# An antibody interface with a bacterial Immunity protein 52 domain

This site asks an antibody to satisfy different kinds of chemistry at once. The target, a bacterial Immunity protein 52 domain-containing protein, presents a loop with exposed backbone, aliphatic side chains and histidines. Beside it lies a helix end where aspartates sit among arginines, so a charge that suits one neighbour may repel the next. All structures here are generated by a model, and all binding effects are predictions from those structures, not measurements.

Target sequence: MGPWSAVAKLLSEAVKIWRPLVATVDTQKYVRVFPDRPAVGWMIYLPTILTEHHVPEAHALIGVADEGNQQMGTIVVSVTDGAFSGTDPEHVRSANAIEVRLVDQDLLPRYIDL

Starting antibody Fv: VH: EVQLVESGGGLVQPGGSLRLSCAASEFTIGDSSMSWVRQAPGKGLEWVSVIRRKSRTLYADSVKGRFTISRDNSKNTLYLQMNSLRAEDTGVYYCARQRQLRLDYWGQGTLVTVSS VL: DIQMTQSPSSLSASVGDRVTITCQASQDIGGSVNWYQQKPGKAPKLLIFDASNLQTGVPSRFSASGSGTDFTFTISSLQPEDIATYYCHQRYSYSDTFGQGTRLEIK

A model of the two together, with the target as the first chain:
């Protein structure tokens, strides 16, 4: 189990408690693609069941289910080789590719719509 | 409230063409994925096509190569160009807005009849 | 293509009855299923998304469950306004498919 999986587990537990419309785990600022929407960063939770067909760029997709085993949504993980670094060009490229994919499919809400 | 109004349906012979329009109001059509879904008389719903925010398009196998989905953001209007029409294309055509992989608003539909 | 097979094709029930409709996917699709209601002469309306989540404004008598290949849609106490055709809809991949529909009538 790597450090990303421990962070994803913590995010999962928080999501089960607060039931947010979106949640992110960012460790550093970086240049994102769409300024009117939350950044993907290291990890983003969306309240939609997503598969590798929807987000093939994701390094991991983690389903979140409540105590009754009802599916709530998905954590999309941008990198799994260590903590996200906003100065690592491969990390930024991964996060931005996911961002573009999500916006293309109308899966990443605008701030104005939250 | 969101409204979608389809038009352009009618009677056409096999091999003919039609262009359907879907006028949207209360949201910007370029900010959402938009889909066409059809329903043959007395039959169920069949997904036809989707156009995504960046104008990527997907088609059901039954219409691929014959139908083209498009939109004009300046007119806030979605289109379906239907060529080489067949009798099995007969039905009511709905446009629908897709958000978070759900078809959350639908128009009332426009009837296409393909008959000799 | 992922095929969605609904059962039954049609159903008659009395007001107050519990109604159950099933949908079977041709492969494991997790919870990637939505349910739509289409009243006679009207456009479809989304009721349930992602297998079990109630769309805003939908009465609590509607529910659904399932994961994998077997999905269930339930009306706990049928009301006269629930006369409609109900469709399951897979959205697991890029190519969507609907079940063939279940026509529900009131006795």
């Amino acid at each position: 189990m790597g450090p990303w999986s421990a962070v994803a587990k913590l995010l999962s537990e928080a999501v089960k408690i607060w039931r947010p419309l979106v949640a992110t785990v960012d460790t550093q600022k970086y240049v994102r693609v769409f300024p009117d929407r939350p950044a993907v960063g290291w990890m983003i939770y969306l309240p939609t069941i997503l598969t590798e067909h929807h987000v093939p760029e994701a390094h991991a997709l983690i389903g979140v289910a409540d105590e009754g085993n009802q599916q709530m949504g998905t954590i999309v993980v941008s990198v799994t080789d260590g903590a996200f670094s906003g100065t690592d060009p491969e990390h930024v490229r991964s996060a931005n590719a996911i961002e573009v994919r999500l916006v293309d499919q109308d899966l990443l809400p605008r701030y104005i719509d939250l | 409230e969101v409204q979608l109004v389809e038009s352009g349906g009618g009677l056409v012979q096999p091999g003919g063409s039609l262009r359907l329009s879907c006028a949207a109001s209360e949201f910007t059509i370029g900010d959402s994925s938009m889909s066409w879904v059809r329903q043959a008389p007395g039959k169920g719903l069949e997904w036809v096509s989707v156009i995504r925010r960046k104008s990527r398009t997907l088609y059901a196998d039954s219409v691929k190569g014959r139908f083209t989905i498009s939109r004009d953001n300046s007119k806030n209007t979605l289109y379906l160009q239907m060529n080489s029409l067949r009798a099995e294309d007969t039905g009511v055509y709905y446009c629908a807005r897709q958000r978070q992989l759900r078809l959350d608003y639908w128009g009332q539909g426009t009837l296409v009849t393909v008959s000799s | 293509d992922i095929q969605m097979t609904q059962s039954p094709s049609s159903l008659s029930a009395s007001v107050g009855d519990r109604v159950t409709i099933t949908c079977q996917a041709s492969q494991d699709i997790g919870g990637s299923v939505n349910w739509y209601q289409q009243k006679p002469g009207k456009a479809p309306k989304l009721l349930i998304f992602d297998a079990s989540n109630l769309q805003t404004g939908v009465p609590s008598r509607f529910s659904a469950s399932g994961s994998g290949t077997d999905f269930t849609f339930t009306i706990s106490s049928l009301q006269p306004e629930d006369i409609a055709t109900y469709y399951c809809h897979q959205r697991y991949s890029y190519s969507d498919t609907f079940g063939q529909g279940t026509r529900l009538e009131i006795k």

Numbering is sequential along each chain, without an antibody numbering scheme. At the start, the light chain mainly faces target Ile49 to His54, and the heavy chain mainly faces target Arg101 to Arg110. Each candidate is made from, and compared with, the best design so far, called the reference.

## The Ile49 to His54 loop and its surroundings

The first candidate combines heavy-chain Arg56 to Asp, light-chain Ser52 to Gly and light-chain Tyr92 to Asn. Arg56 lies near the like-charged target Arg101, and Ser52 hydrogen-bonds to target Gln70. Tyr92, in CDR-L3, rests on target Thr51 and His53 while its backbone bonds to Thr51 and His54. Predicted affinity is far lower. The model cannot place the antibody reliably, and no single mutation can be blamed.

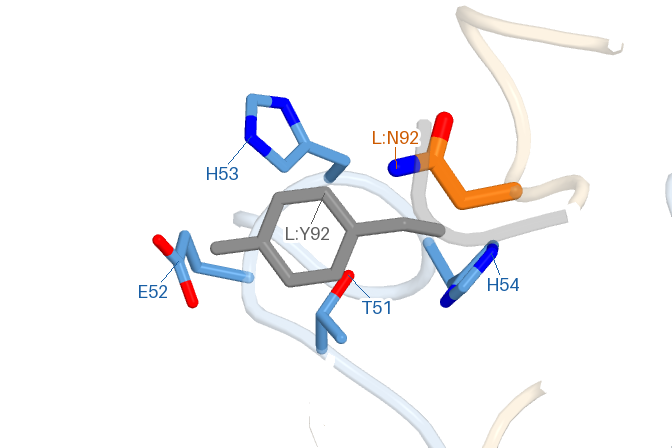
Light-chain Tyr92 to Asn, overlaid on the reference pose near target Thr51, His53 and His54, with the old side chain gray, the new one orange and target residues blue. Dashes in these pictures mark polar contacts in a single prediction; a bond that most other predictions lack is treated as absent in the text.

Light-chain Tyr92 to Glu, made alone, replaces that same ring against target Thr51 and His53. This candidate is much less likely to bind, by the model, and has no dependable pose. Backbone hydrogen bonds are open to either residue, so the loss probably reflects the tyrosine side chain's particular fit, perhaps compounded by placing an acid near target Glu52.

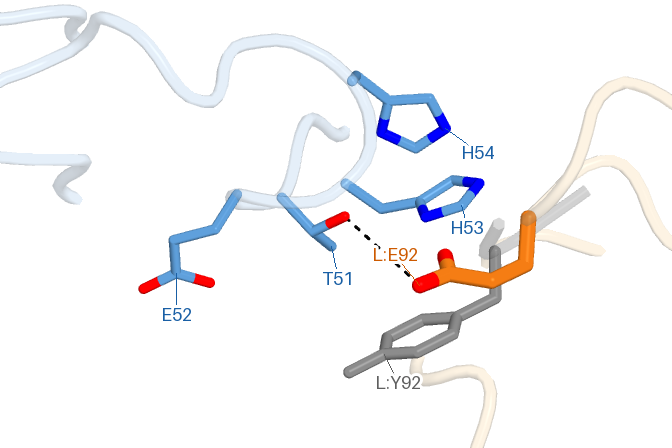
Light-chain Tyr92 to Glu beside target Thr51, Glu52, His53 and His54.

Next door, light-chain Arg91 becomes Asn. The arginine lies against target Ile49 and bonds to its backbone, while its own backbone bonds to His54. Predicted affinity is about the same, and the reference stays. Asn91 keeps only the His54 bond, and heavy-chain Arg52 loses its salt bridge to target Asp104. Light-chain Tyr94 gains contacts with target His54 and Gln105, which may compensate.

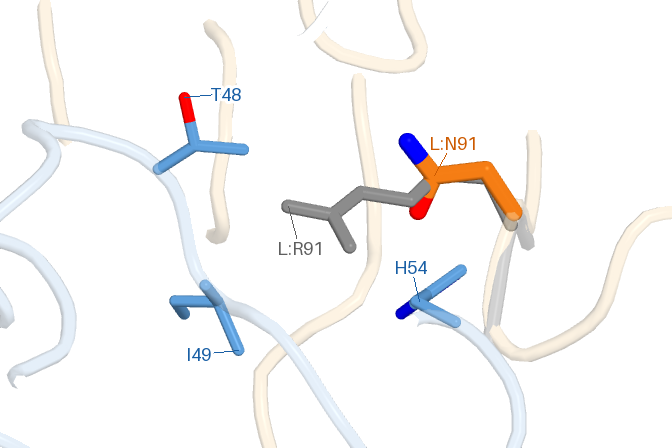
Light-chain Arg91 to Asn near target Thr48, Ile49 and His54.

Heavy-chain Arg53 to Ser and Arg56 to Lys are tried with light-chain Asp50 to Phe. Arg53 leans on target Val103 and Asp104 and shares a backbone hydrogen bond with the latter, while Arg56 neighbours Arg101. Asp50 touches target Ile49 and bonds to its backbone. The set is predicted to weaken binding greatly, leaving no credible pose. Serine has little surface to offer and phenylalanine's ring cannot replace the aspartate's bond, so either could contribute.

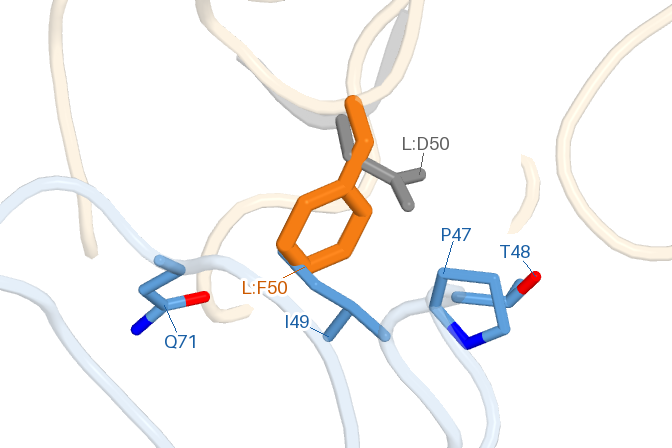
Light-chain Asp50 to Phe, overlaid on the reference pose near target Thr48 and Ile49.

## The heavy-chain loops and the Asp104 to Arg110 segment

In CDR-H3, heavy-chain Gln100 to Leu changes a residue whose contact is a backbone-to-backbone bond with target Asp106. The mutation is expected to enhance affinity, and this candidate becomes the reference. Leu100 settles against target Thr48 and Leu107, with its backbone now bonding to Thr48. Light-chain Asp50 and Arg91 also gain bonds to that threonine. A side chain that can cover Leu107 appears to suit this position better than glutamine's polar amide.

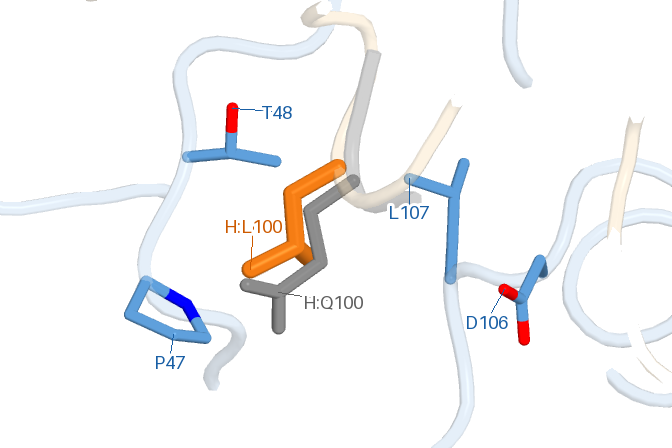
Heavy-chain Gln100 to Leu among target Thr48, Asp106 and Leu107.

The new heavy-chain Leu100, against target Thr48 and Leu107, then goes to Thr, together with heavy-chain Lys54 to Leu and light-chain Ser93 to Asn. In this reference Lys54 only grazes target Phe34 and Asp104, and Ser93 touches His53. Predicted affinity is higher, and all three mutations carry forward. Leu54 sits against target Asp104 and bonds to it through its backbone. Thr100 keeps the Leu107 contact but lets go of Thr48, and Asn93 stays on His53. Closer contact at Asp104 may help, although the credit cannot be divided.

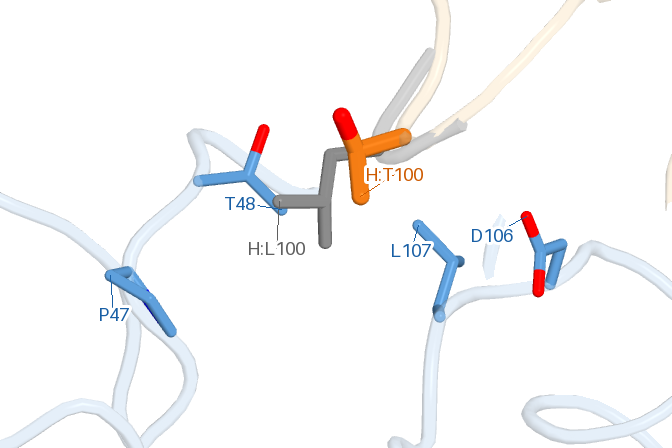
Heavy-chain Leu100 to Thr near target Thr48 and Leu107.

Heavy-chain Asp31 to Phe alters CDR-H1. The aspartate formed a salt bridge with target Arg110 at the start, but now only brushes it and Asp106. Predicted affinity falls sharply, and the model finds no convincing arrangement. Such light contacts do not explain the size of the loss, though a bulky nonpolar ring may be a poor neighbour for these charges.

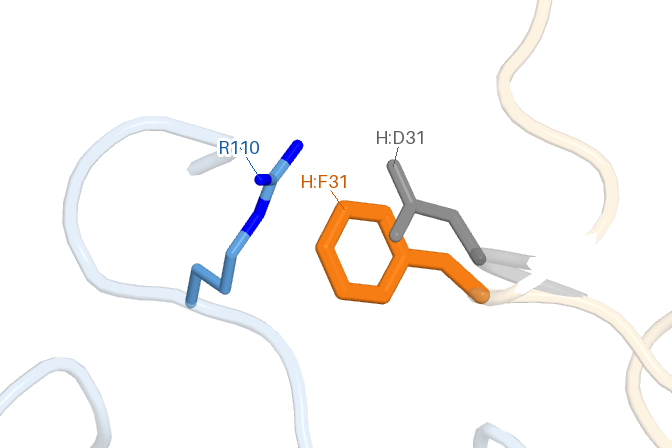
Heavy-chain Asp31 to Phe, overlaid on the reference pose near target Arg110.

## The Gln70 to Met72 segment and positions across both chains

Three light-chain mutations come together: Gly30 to Glu, Asn53 to Arg and Asp96 to Trp. Of the old residues, only Asn53 has a steady contact, a hydrogen bond to target Gln70. The candidate is more likely to bind, by the model, and takes over as the reference. Arg53 lies along target Met72 and bonds to the backbones of Pro47 and Met72. Glu30 only skims the target, and Trp96 makes no lasting contact. Arginine's reach and hydrogen-bond donors offer the most visible explanation, but its contribution is not isolated.

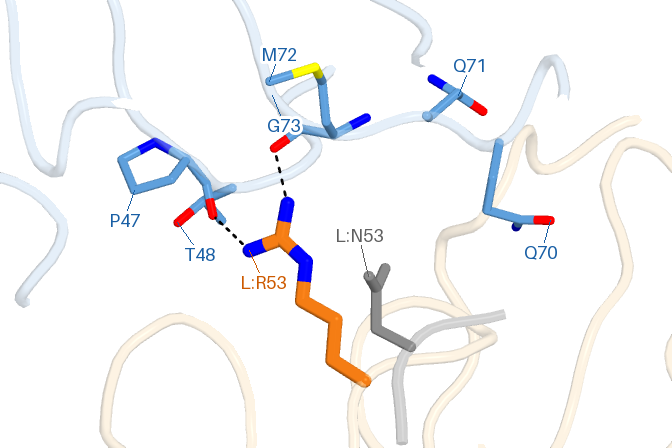
Light-chain Asn53 to Arg near target Pro47, Gln70 and Met72.

Heavy-chain Arg99 to Lys keeps the charge of a residue that began paired with target Asp106 but no longer has a steady partner. Predicted affinity is essentially unchanged, so Arg99 stays. The lysine comes only fleetingly near target Asp106, and heavy-chain Ser33 loses its bonds to that aspartate. Either basic residue seems acceptable.

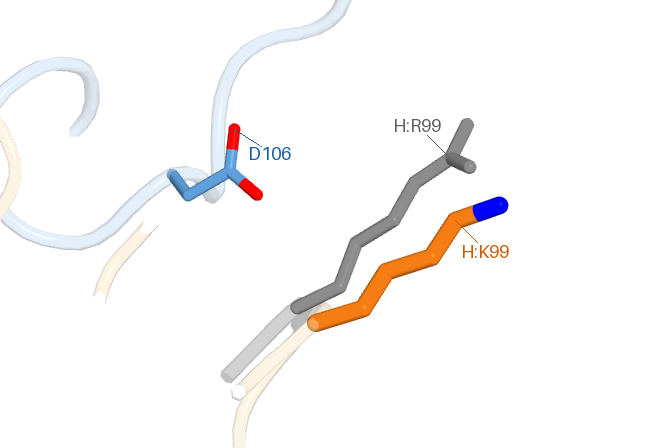
Heavy-chain Arg99 to Lys near target Asp106.

Light-chain Ile29 to Val trims a CDR-L1 residue with no regular target contact. No real change in affinity is expected, and the mutation is dropped. Valine is equally remote, which probably explains the indifference, although heavy-chain Arg53 slips off target Val103.

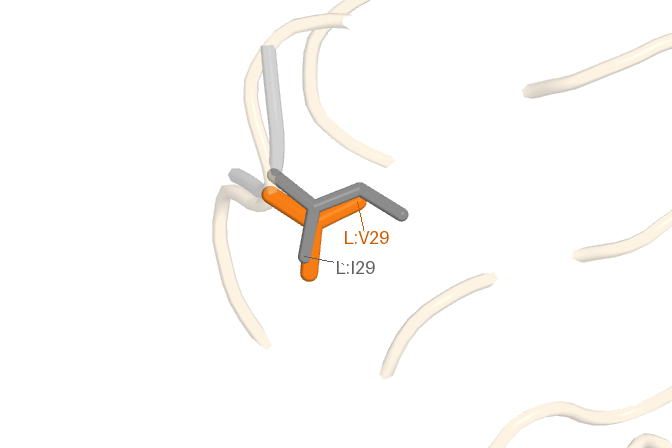
Light-chain Ile29 to Val, with no target residue close enough to draw.

Heavy-chain Leu58, also without a steady contact, becomes His. By the model, this candidate is about as likely to bind as the reference, which stands. His58 finds no partner either. As in the previous two candidates, the backbone bond from light-chain Tyr92 to target His54 disappears, suggesting that this particular bond is dispensable.

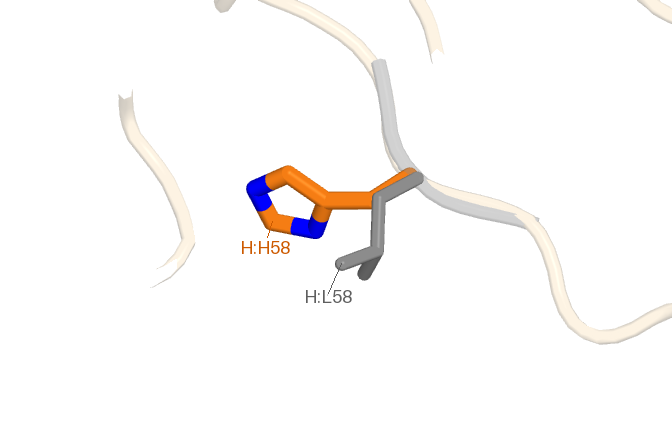
Heavy-chain Leu58 to His, with no target residue close enough to draw.

## Around His53 and Asp104

Heavy-chain Arg56 to Ile removes the charge near target Arg101, while light-chain Tyr92 to Phe and Tyr94 to Phe each remove a hydroxyl. Tyr92 rests on target Thr51 and His53, and Tyr94 on His53. Together the mutations are expected to reduce affinity greatly. Phe92 keeps only its contact with Thr51, while Phe94 remains on His53. Ile56 moves against target Asp104, and heavy-chain Arg53 and Leu54 lose their backbone bonds to it. The damage may therefore arise on either side of the interface.

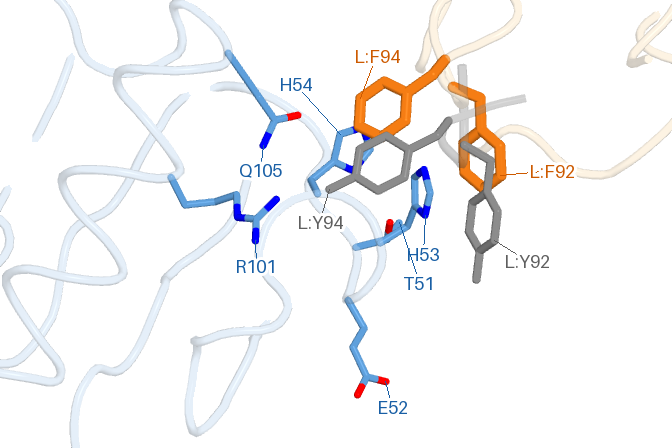
Light-chain Tyr92 to Phe and Tyr94 to Phe near target Thr51, His53, His54 and Gln105.

Heavy-chain Ser55 to Gln lengthens a CDR-H2 residue at the fringe of target Asp104. Predicted affinity holds level, and the serine is retained. Glutamine engages Asp104 no more closely, so its extra length apparently goes unused.

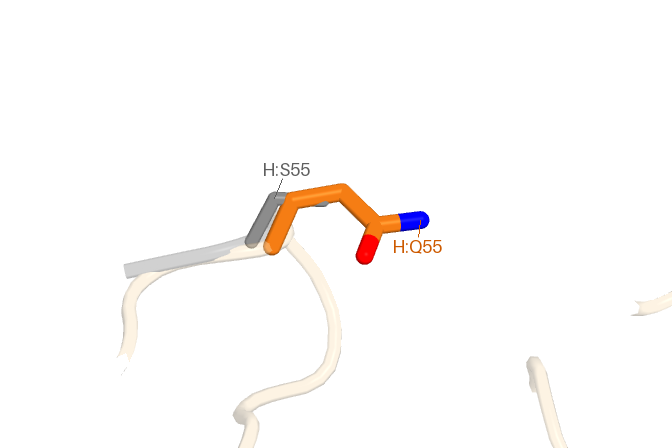
Heavy-chain Ser55 to Gln, with no target residue close enough to draw.

The same heavy-chain Ser55 becomes Tyr in a candidate that also carries heavy-chain Ser33 to His and Arg52 to His. Ser33 hydrogen-bonds to target Asp106. Arg52 lies across target Asp104 and Gln105 and forms a salt bridge with Asp104. This combination is predicted to weaken binding. His33 bonds to the backbones of target Asp104 and Gln105, His52 bonds to Gln105, and Tyr55 has no steady contact. The salt bridge is gone, as are the backbone bonds from heavy-chain Arg53 and Leu54 to Asp104, and the new contacts seem a poor exchange.

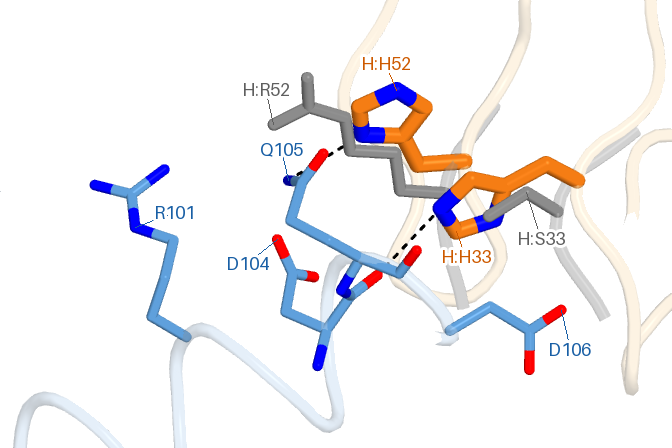
Heavy-chain Ser33 to His and Arg52 to His near target Asp104, Gln105 and Asp106.

Light-chain Tyr94 to Phe is now tested alone, at its place against target His53. It is predicted neither to strengthen nor to weaken binding appreciably, and is not kept. The ring spreads onto target His54 and Gln105. Heavy-chain Asp31 and Arg99 regain their salt bridges, while heavy-chain Ser33 releases target Asp106. The hydroxyl appears optional, so the earlier loss with Phe94 probably involved its companion mutations.

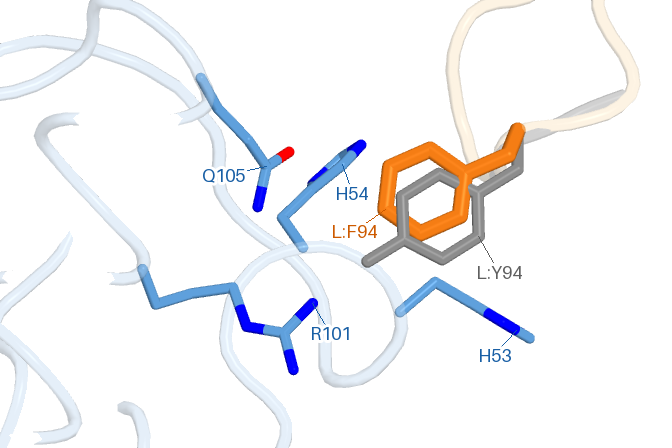
Light-chain Tyr94 to Phe near target His53, His54 and Gln105.

## The Ile49 and Asp106 loops

Heavy-chain Arg56 to Leu, near target Arg101, is combined with light-chain Arg91 to Lys and Tyr92 to Trp. These light-chain neighbours span target Ile49, Thr51, His53 and His54. The model rates the candidate far less likely to bind and gives it no trustworthy pose. Since position 91 tolerated asparagine earlier, suspicion falls more on the larger ring or the loss of Arg56, without separating them.

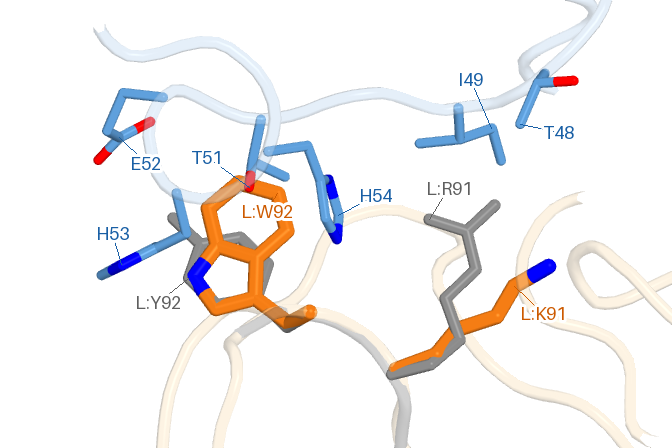
Light-chain Arg91 to Lys and Tyr92 to Trp, overlaid on the reference pose near target Ile49, Thr51, His53 and His54.

Heavy-chain Ser33 to Asp and Arg53 to Asp accompany light-chain Asp50 to Gly. The old residues contact target Asp106, the Val103 and Asp104 pair, and Ile49, respectively. A large reduction in affinity is expected, and the binding mode becomes uncertain. The new acids could be repelled by target Asp104 and Asp106, and glycine has no side chain to engage Ile49.

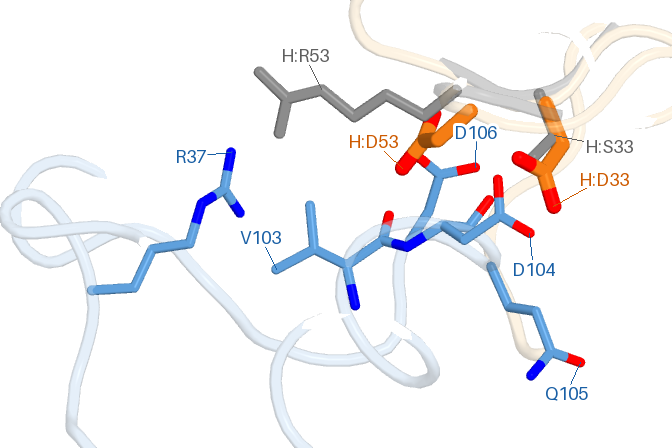
Heavy-chain Ser33 to Asp and Arg53 to Asp, overlaid on the reference pose near target Arg37, Asp104 and Asp106.

On the light chain, Asp50 to Thr, Ser52 to Asp and Tyr92 to Asn are made together. Asp50 bonds to the backbone of target Ile49, Ser52 scarcely reaches Gln70, and Tyr92 covers Thr51 and His53. Predicted affinity is much lower, with no reliable complex to inspect. Losing the tyrosine might be enough, given the glutamate result, but the change at Asp50 could also matter.

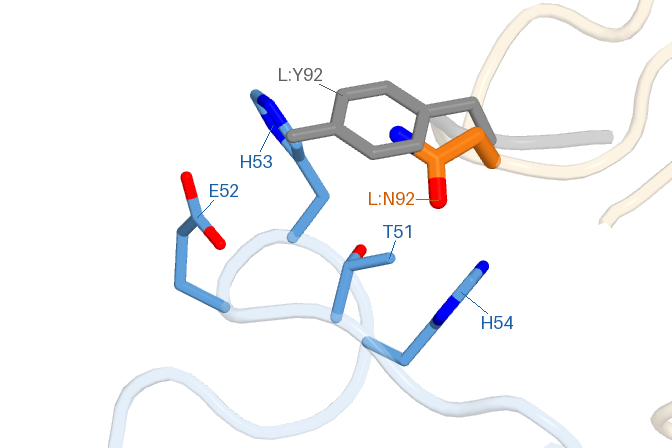
Light-chain Tyr92 to Asn, overlaid on the reference pose near target Thr51, His53 and His54.

## What the target favors

The best design is the reference established by the light-chain Glu30, Arg53 and Trp96 candidate. It also carries heavy-chain Leu54 and Thr100 and light-chain Asn93. Its predicted affinity is far higher than the starting antibody's, and its interface is modelled with confidence.

Final Fv: VH: EVQLVESGGGLVQPGGSLRLSCAASEFTIGDSSMSWVRQAPGKGLEWVSVIRRLSRTLYADSVKGRFTISRDNSKNTLYLQMNSLRAEDTGVYYCARQRTLRLDYWGQGTLVTVSS VL: DIQMTQSPSSLSASVGDRVTITCQASQDIEGSVNWYQQKPGKAPKLLIFDASRLQTGVPSRFSASGSGTDFTFTISSLQPEDIATYYCHQRYNYSWTFGQGTRLEIK

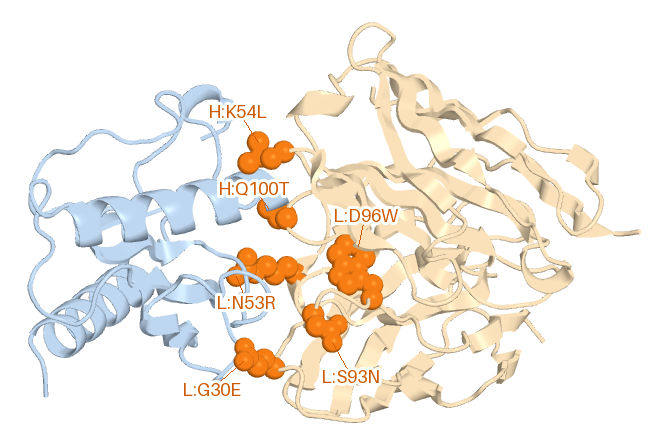
The final complex, with the target pale blue, the antibody pale orange and side chains that differ from the start as orange spheres.

On the light chain, the predictions favor tyrosine at 92 against target Thr51 and His53, and aspartate at 50 bonding to the Ile49 backbone. Every candidate that replaces either fares far worse, although only Tyr92 to Glu is tested alone. They also favor a long hydrogen-bond donor such as arginine at 53, reaching target Pro47 and Met72, on evidence shared with two other mutations. Position 94 accepts tyrosine or phenylalanine.

On the heavy chain, they favor leucine or threonine at 100 and the existing Leu101 against target Leu107. Around target Asp104 and Asp106, the preferred arrangement has Arg52 supplying a salt bridge, Arg53 and Leu54 supplying backbone bonds, and a small polar Ser33.

The predictions argue against phenylalanine at heavy-chain 31 and, less directly, against adding acids beside the target's aspartates. Heavy-chain Arg56 looks like a charge clash with target Arg101, yet every candidate replacing it loses heavily, always with other mutations present. It is best kept until tested alone.